The target was the large ribosomal subunit protein bL12 C-terminal domain-containing protein from Bacteroides.

Target sequence: MFSSCSNEENVIDSDENSVEFIDQSKQFDNEDRSTYNIILVGLQNPDYKTRVMLEIKKLFMYDLKTAKYLVEQAPSFLGKTTTEASSWYVSRLVDAGAKVRLE

Starting minibinder: MKKIIRILRSIIKILEKIQEEILDIILKLEEKAEKKKDKETIKLIIEGEIYLDILADIQEFLGKILDKLEEEEEEE

Predicted structure:
């Protein structure tokens, strides 16, 4: 039995990468801070693909075909969120089995 | 206990494959329903999406059980 699972998955495997936050390199830009881009980086486990697709469909109101495409083409853009809602979106996606990043 | 963990991993993997097959069937039914608006086909699509959600919930529950069992095995 493979312990390393054929390794097809390693994205960035550094084990501790459970959450990535916004790049703070431009804190002087006073822009409209209203939004972040939510990027699907990949899946925590390939066996959670459909569960992640269903959550994406529910959160962003996509149809099934679009949600499937977005998961299969990761890294992919899922949608935008406000600063206030961002933790809710991230929490729901991670609980479903996704790896996500806010930009 | 290791045997149970392997069985659960297999069940979770099988559930994912079943969900993928059901999803493919639903997508084909949607194509059919666009060409011929058959009420029975549309009903099957709606019901299929509901059952797909239920299967995903069951798989998530089993995954929580698996995570707990794996933590206990690693302590020893």

All structures and binding changes were predicted by computation, and none was confirmed by measurement.

The first step tried L52→R + E60→Q in the binder's second helix, and predicted binding dropped. Neither the starting design, which served as the template, nor the variant could be placed reliably on the target, so no contact explained the loss.

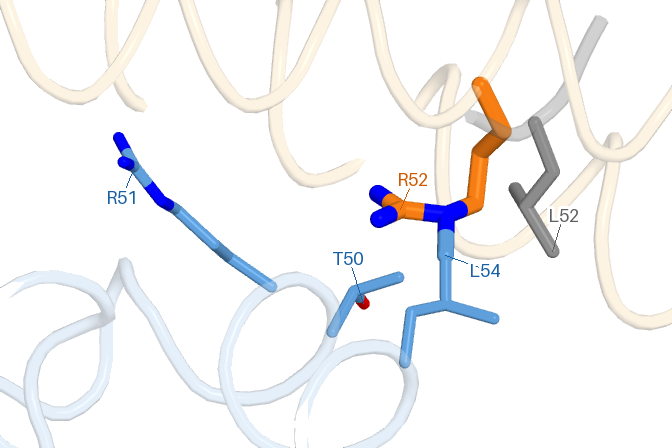
L52→R is shown with target T50, R51 and L54, with the old side chain gray, the new one orange and target residues blue. The close-ups each come from a single predicted structure, whose polar contacts are dashed; a bond that most other predictions lack is treated as absent in the text.

Introduced into the template's first helix, K13→D produced a predicted loss in binding. The placement remained uncertain, though the reversal of charge may have been unfavorable near an acidic part of the target.

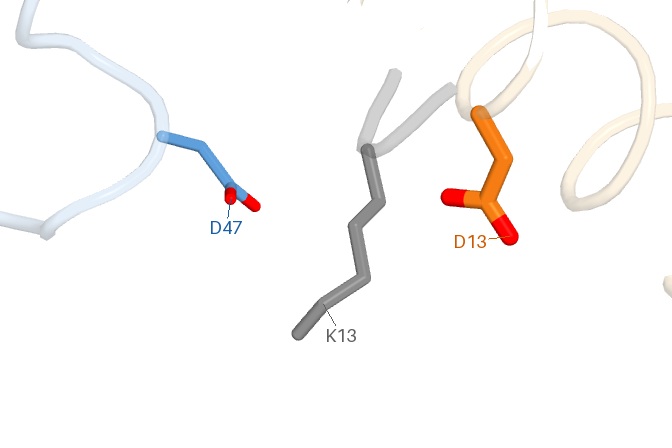
K13→D is shown with target D47.

With E20→K + D24→L, the model gave looser binding. Two acidic side chains left the first helix, but without a dependable pose neither change could be tied to a contact.

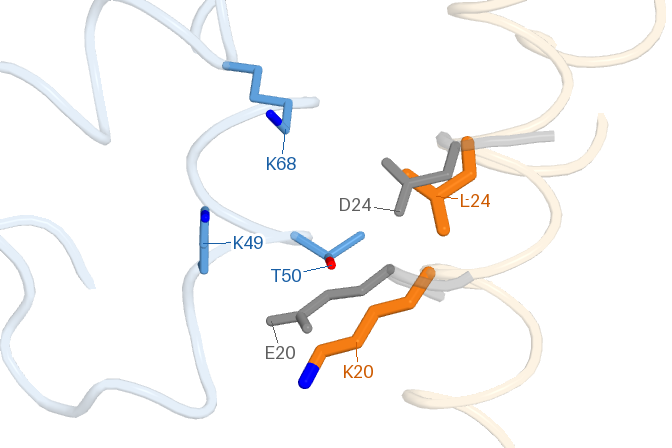
E20→K + D24→L is shown with target K49, T50 and K68.

The computed ranking placed Q19→Y below the template. The pose was still unresolved, so crowding by the bulky ring in the first helix was only a possible cause.

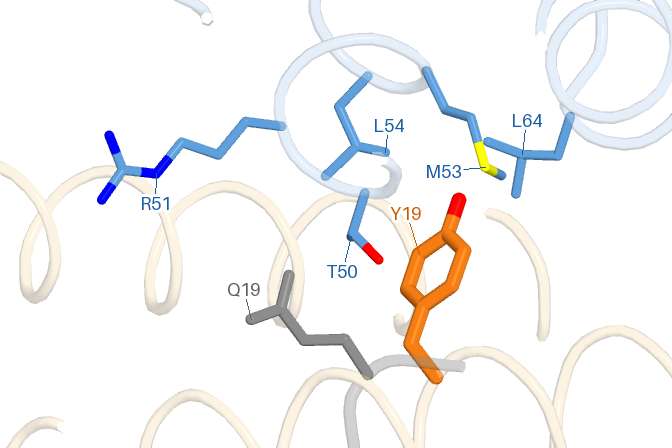
Q19→Y is shown with target T50, R51, M53, L54 and L64.

The predicted binding call for I12→L + E60→S was essentially no change. Exchanging one aliphatic side chain and removing one negative charge did not settle the binder on the target, and the template was retained.

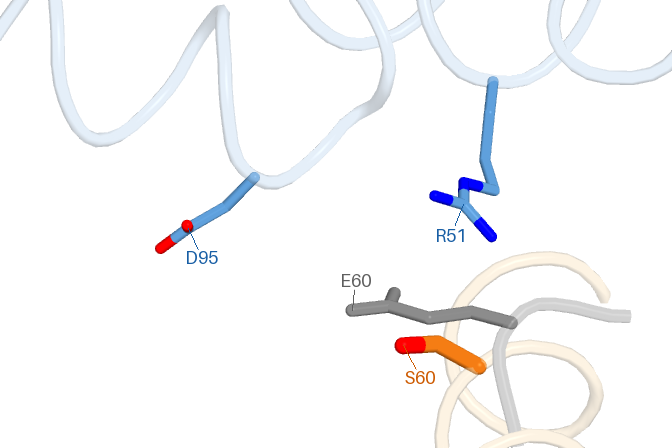
E60→S is shown with target R51 and D95.

Q19→P amounted to a downgrade in predicted binding. No reliable pose emerged. Proline lacks the amide hydrogen that a helix needs, so it may have distorted the first helix.

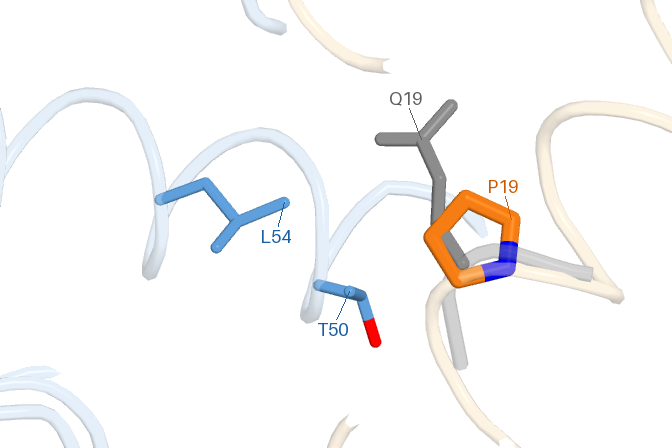
Q19→P is shown with target T50 and L54, the old binder laid onto the new pose.

The next step tried E60→S + G63→S in the second helix, and predicted binding rose. The binder now adopted a well-defined position. Its S60 rested against target Y48 and R51, while its S63 lay against target D47 and hydrogen-bonded to both N45 and D47.

Small hydroxyl side chains appeared to suit this polar loop. E60→S had brought no gain alongside I12→L, which suggested that S63 mattered, alone or in partnership with S60. Both serines entered the template.

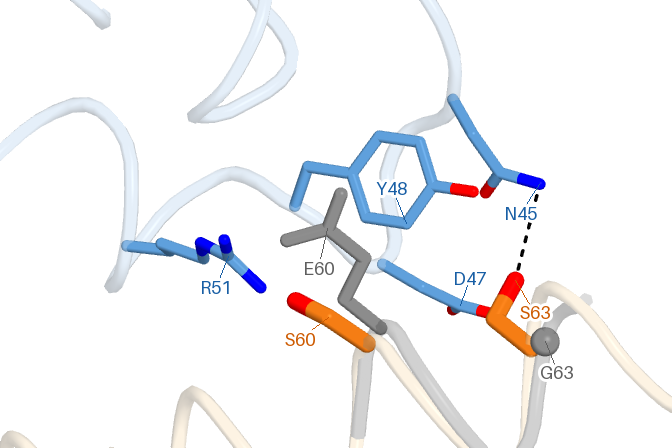
E60→S + G63→S is shown with target N45, D47, Y48 and R51, the old binder laid onto the new pose.

Introduced into this template, E49→Y produced a large gain in predicted binding. The binder's glutamate had formed a salt bridge with target K57. Tyrosine gave up that bridge but lay against target L54, K57 and L64, while binder D53 lost its packing against L54.

Covering two leucines and the hydrocarbon stem of a lysine was probably worth more than an exposed ion pair. Y49 was carried forward.

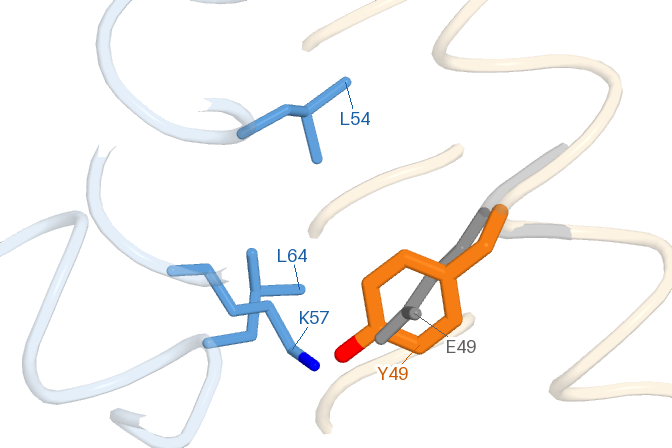
E49→Y is shown with target L54, K57 and L64.

With L23→A + E30→R, the model gave much looser binding, and the defined pose disappeared. In the first helix, binder L23 had nestled against target M53, L64 and K68, whereas E30 had only grazed L64. Alanine may have been too short to cover that patch, though the arginine could also have been unwelcome near the target's lysines.

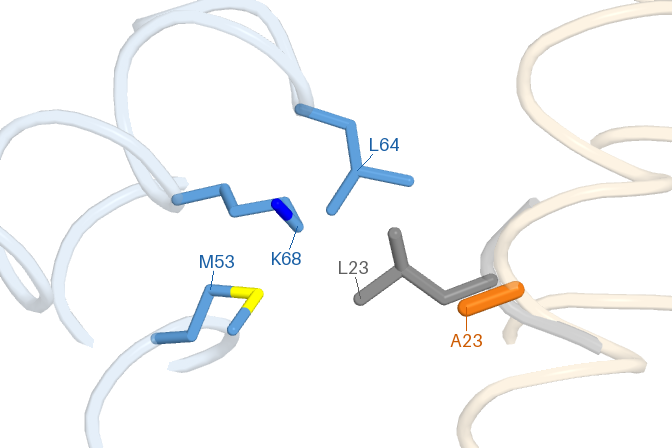
L23→A is shown with target M53, L64 and K68, the variant laid onto the earlier design's pose.

The computed ranking placed E30→D + K64→N far below the template. Binder position 30 lost its faint contact with target L64. At binder position 64, asparagine removed a positive charge close to target R51 and formed a hydrogen bond to Y48. That exchange looked favorable, and the contacts did not account for so large a loss.

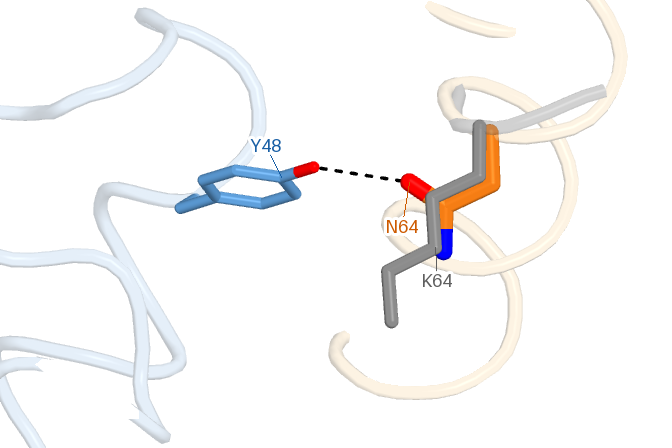
K64→N is shown with target Y48.

The predicted binding call for Y49→F + L52→H was a large loss, with no reliable pose remaining. Binder Y49 had covered target L54, K57 and L64, and binder L52 had packed against T50 and L54. Histidine may have been too polar for that surface, but its effect could not be separated from removal of the tyrosine hydroxyl.

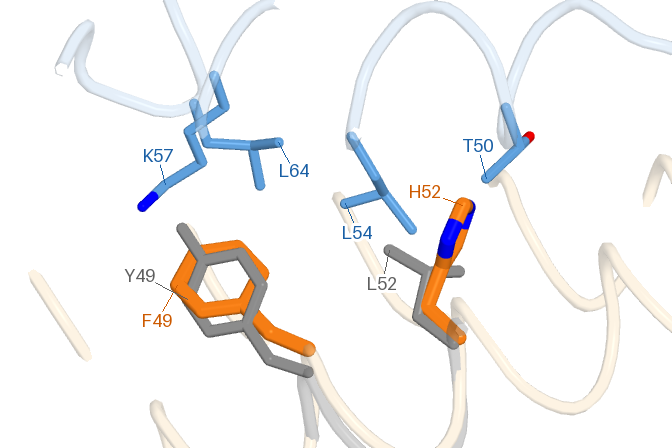
Y49→F + L52→H is shown with target T50, L54, K57 and L64, the variant laid onto the earlier design's pose.

Y49→F + Q59→I was a severe downgrade in predicted binding, and again the placement became uncertain. Binder Q59 had hydrogen-bonded to target D47, which an isoleucine side chain could not do. Two large losses now shared F49, casting suspicion on it, but each also altered another interface residue.

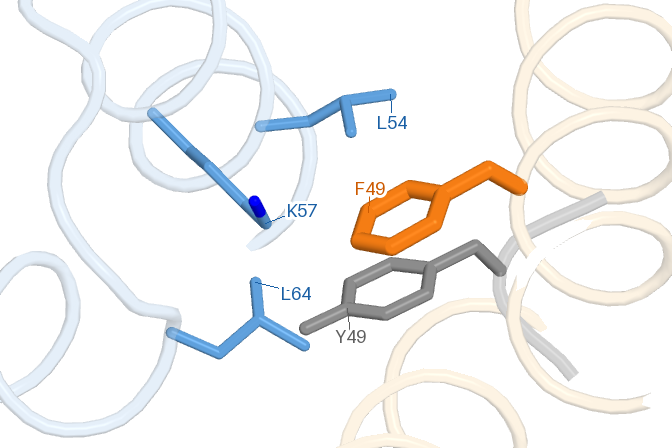
Y49→F is shown with target L54, K57 and L64.

The next step tried Q59→E + S63→K; predicted binding dropped sharply and the pose was lost. Both original binder residues had hydrogen-bonded to target D47, and S63 also to N45. Glutamate plausibly repelled the aspartate, while lysine, despite its complementary charge, may have been too long for the serine's place.

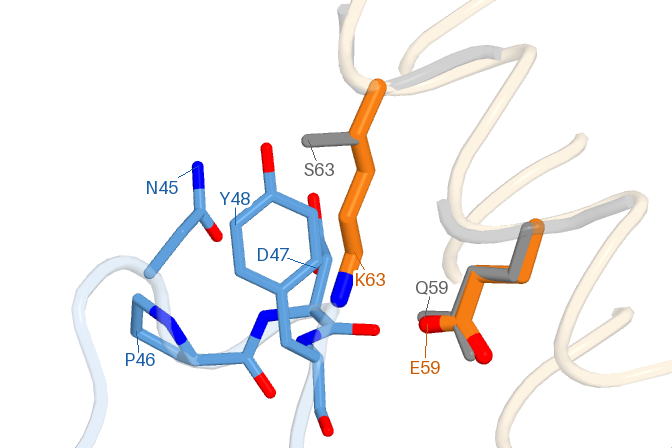
Q59→E + S63→K is shown with target N45, P46, D47 and Y48, the variant laid onto the earlier design's pose.

Introduced into the template, I12→Y + S60→W produced a large predicted loss and left no dependable pose. Binder I12 had just brushed target D47, and S60 had fitted against Y48 and R51. Either large ring could have crowded this loop region.

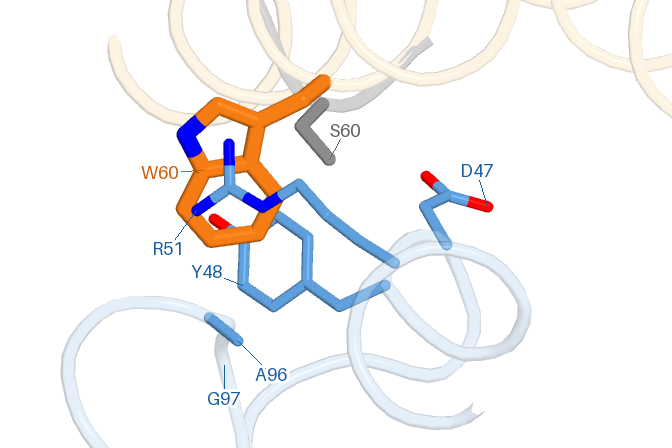
S60→W is shown with target D47, Y48, R51, A96 and G97, the variant laid onto the earlier design's pose.

With I12→F + D53→Q, the model gave much looser binding. Binder F12 pressed against target D47 more fully than isoleucine had. Binder Q53 traded a salt bridge with target K58 for a hydrogen bond and gained packing against L54.

Elsewhere, three binder contacts vanished: L23 with target L64, Q59 packing with D47, and the S63 hydrogen bond to N45. The ring may have displaced the binder from the loop, although the lost salt bridge could also have contributed.

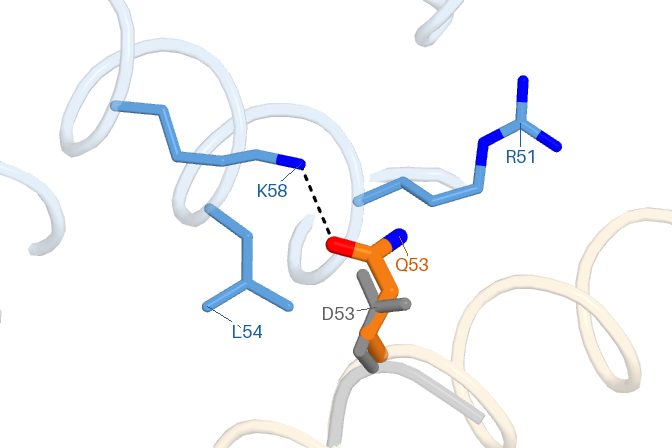
D53→Q is shown with target R51, L54 and K58.

The computed ranking placed Q19→S + L23→V far above the template. Binder S19 packed against target T50, replacing the glutamine's hydrogen bond. Binder V23 kept the contacts with target M53 and L64 but no longer reached K68.

Binder K13 now formed a salt bridge with target D47, offering a possible reason for the earlier loss with K13→D. Binder E16 exchanged an unfavorable charge approach to D47 for packing against it, and hydrogen-bonded to the backbone of target T50. Binder Y49 lost contact with target L54, as did A56 with T50.

The two shorter side chains probably let the first helix seat differently, though neither could be credited alone. Both joined the template.

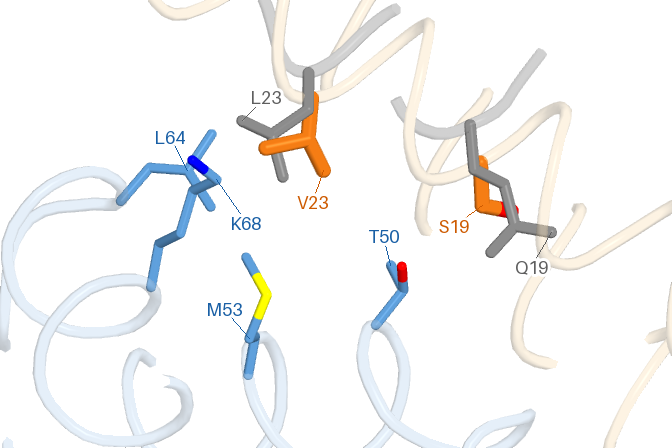
Q19→S + L23→V is shown with target T50, M53, L64 and K68.

The predicted binding call for D24→Y was little or no change. The binder's aspartate had only skimmed target K68, and tyrosine found no lasting contact. The position seemed peripheral, and D24 stayed.

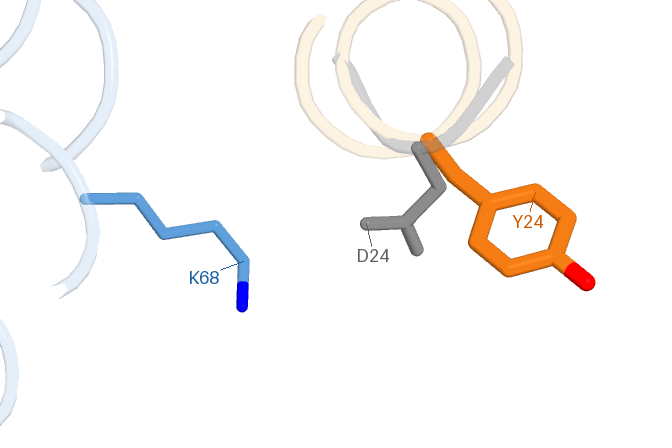
D24→Y is shown with target K68.

I12→L + D53→Y was roughly neutral for predicted binding and was not adopted. Binder position 12 lost marginal contacts with target D47 and R51, while position 53 went from grazing target L54 to packing against it. Either both effects were small or they cancelled.

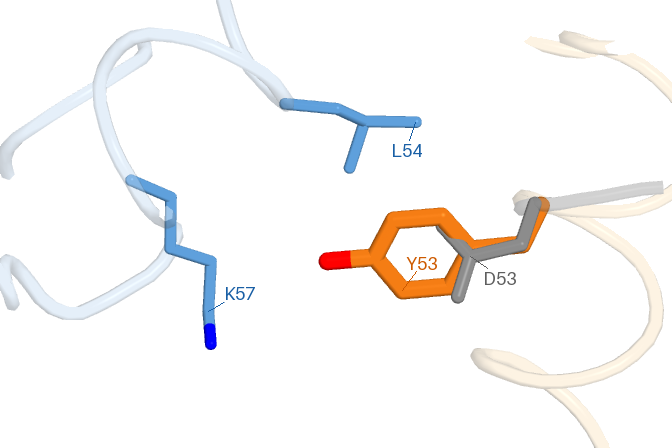
D53→Y is shown with target L54 and K57.

The next step tried E16→P, and predicted binding dropped. Proline still touched target D47 but lost the glutamate's packing and hydrogen bonds with T50. In the second helix, binder Q59 lost its packing against target R51 and S63 its hydrogen bond to it. New contacts, from binder A56 to R51 and Q59 to the D47 backbone, apparently did not compensate. Distortion of the first helix may have added to the cost.

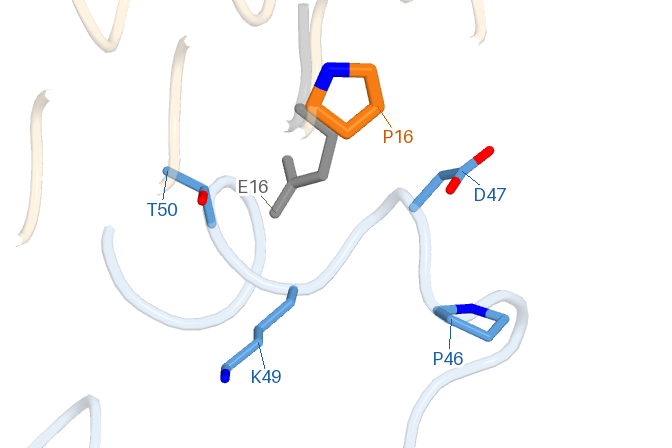
E16→P is shown with target P46, D47, K49 and T50.

The best design overall carried Q19→S + L23→V + E49→Y + E60→S + G63→S. It had a confidently modelled interface and far better predicted binding than the start.

Final sequence: MKKIIRILRSIIKILEKISEEIVDIILKLEEKAEKKKDKETIKLIIEGYIYLDILADIQSFLSKILDKLEEEEEEE

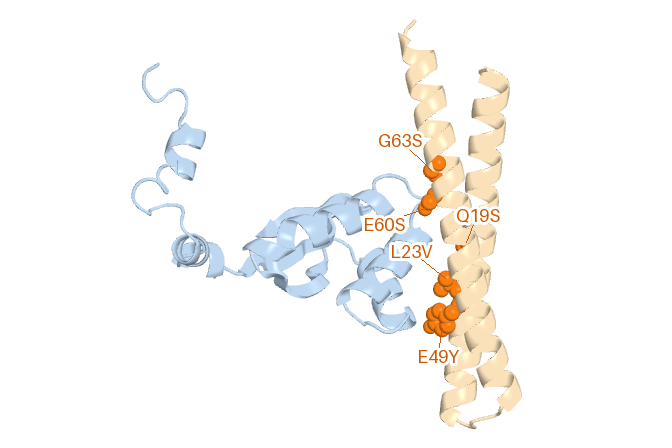
The whole final complex is shown with the target pale blue, the binder pale orange and the side chains that differ from the start as orange spheres.

The predictions favored a binder that covered the target's hydrophobic patch with binder V23 against M53 and L64, I26 against L64, L27 against L64 and K65, and L52 against L54. At binder position 49 they favored tyrosine, lying against target K57 and L64, over a glutamate salt bridge.

The neighboring polar region called for positive charge at binder position 13, opposite target D47, and hydrogen bonding from E16 to target T50. Binder Q59 bonded to target R51 through a backbone hydrogen bond, and S63 also hydrogen-bonded to R51. Small serines were favored at binder positions 19, 60 and 63.

The predictions argued against aspartate at binder position 13, proline at 16 or 19, and tyrosine at 19. With less certainty, because they were tested only in pairs, they also disfavored aromatic rings at 12 and 60, alanine at 23, phenylalanine at 49, histidine at 52, replacement of Q59 or E30, and lysine at 63.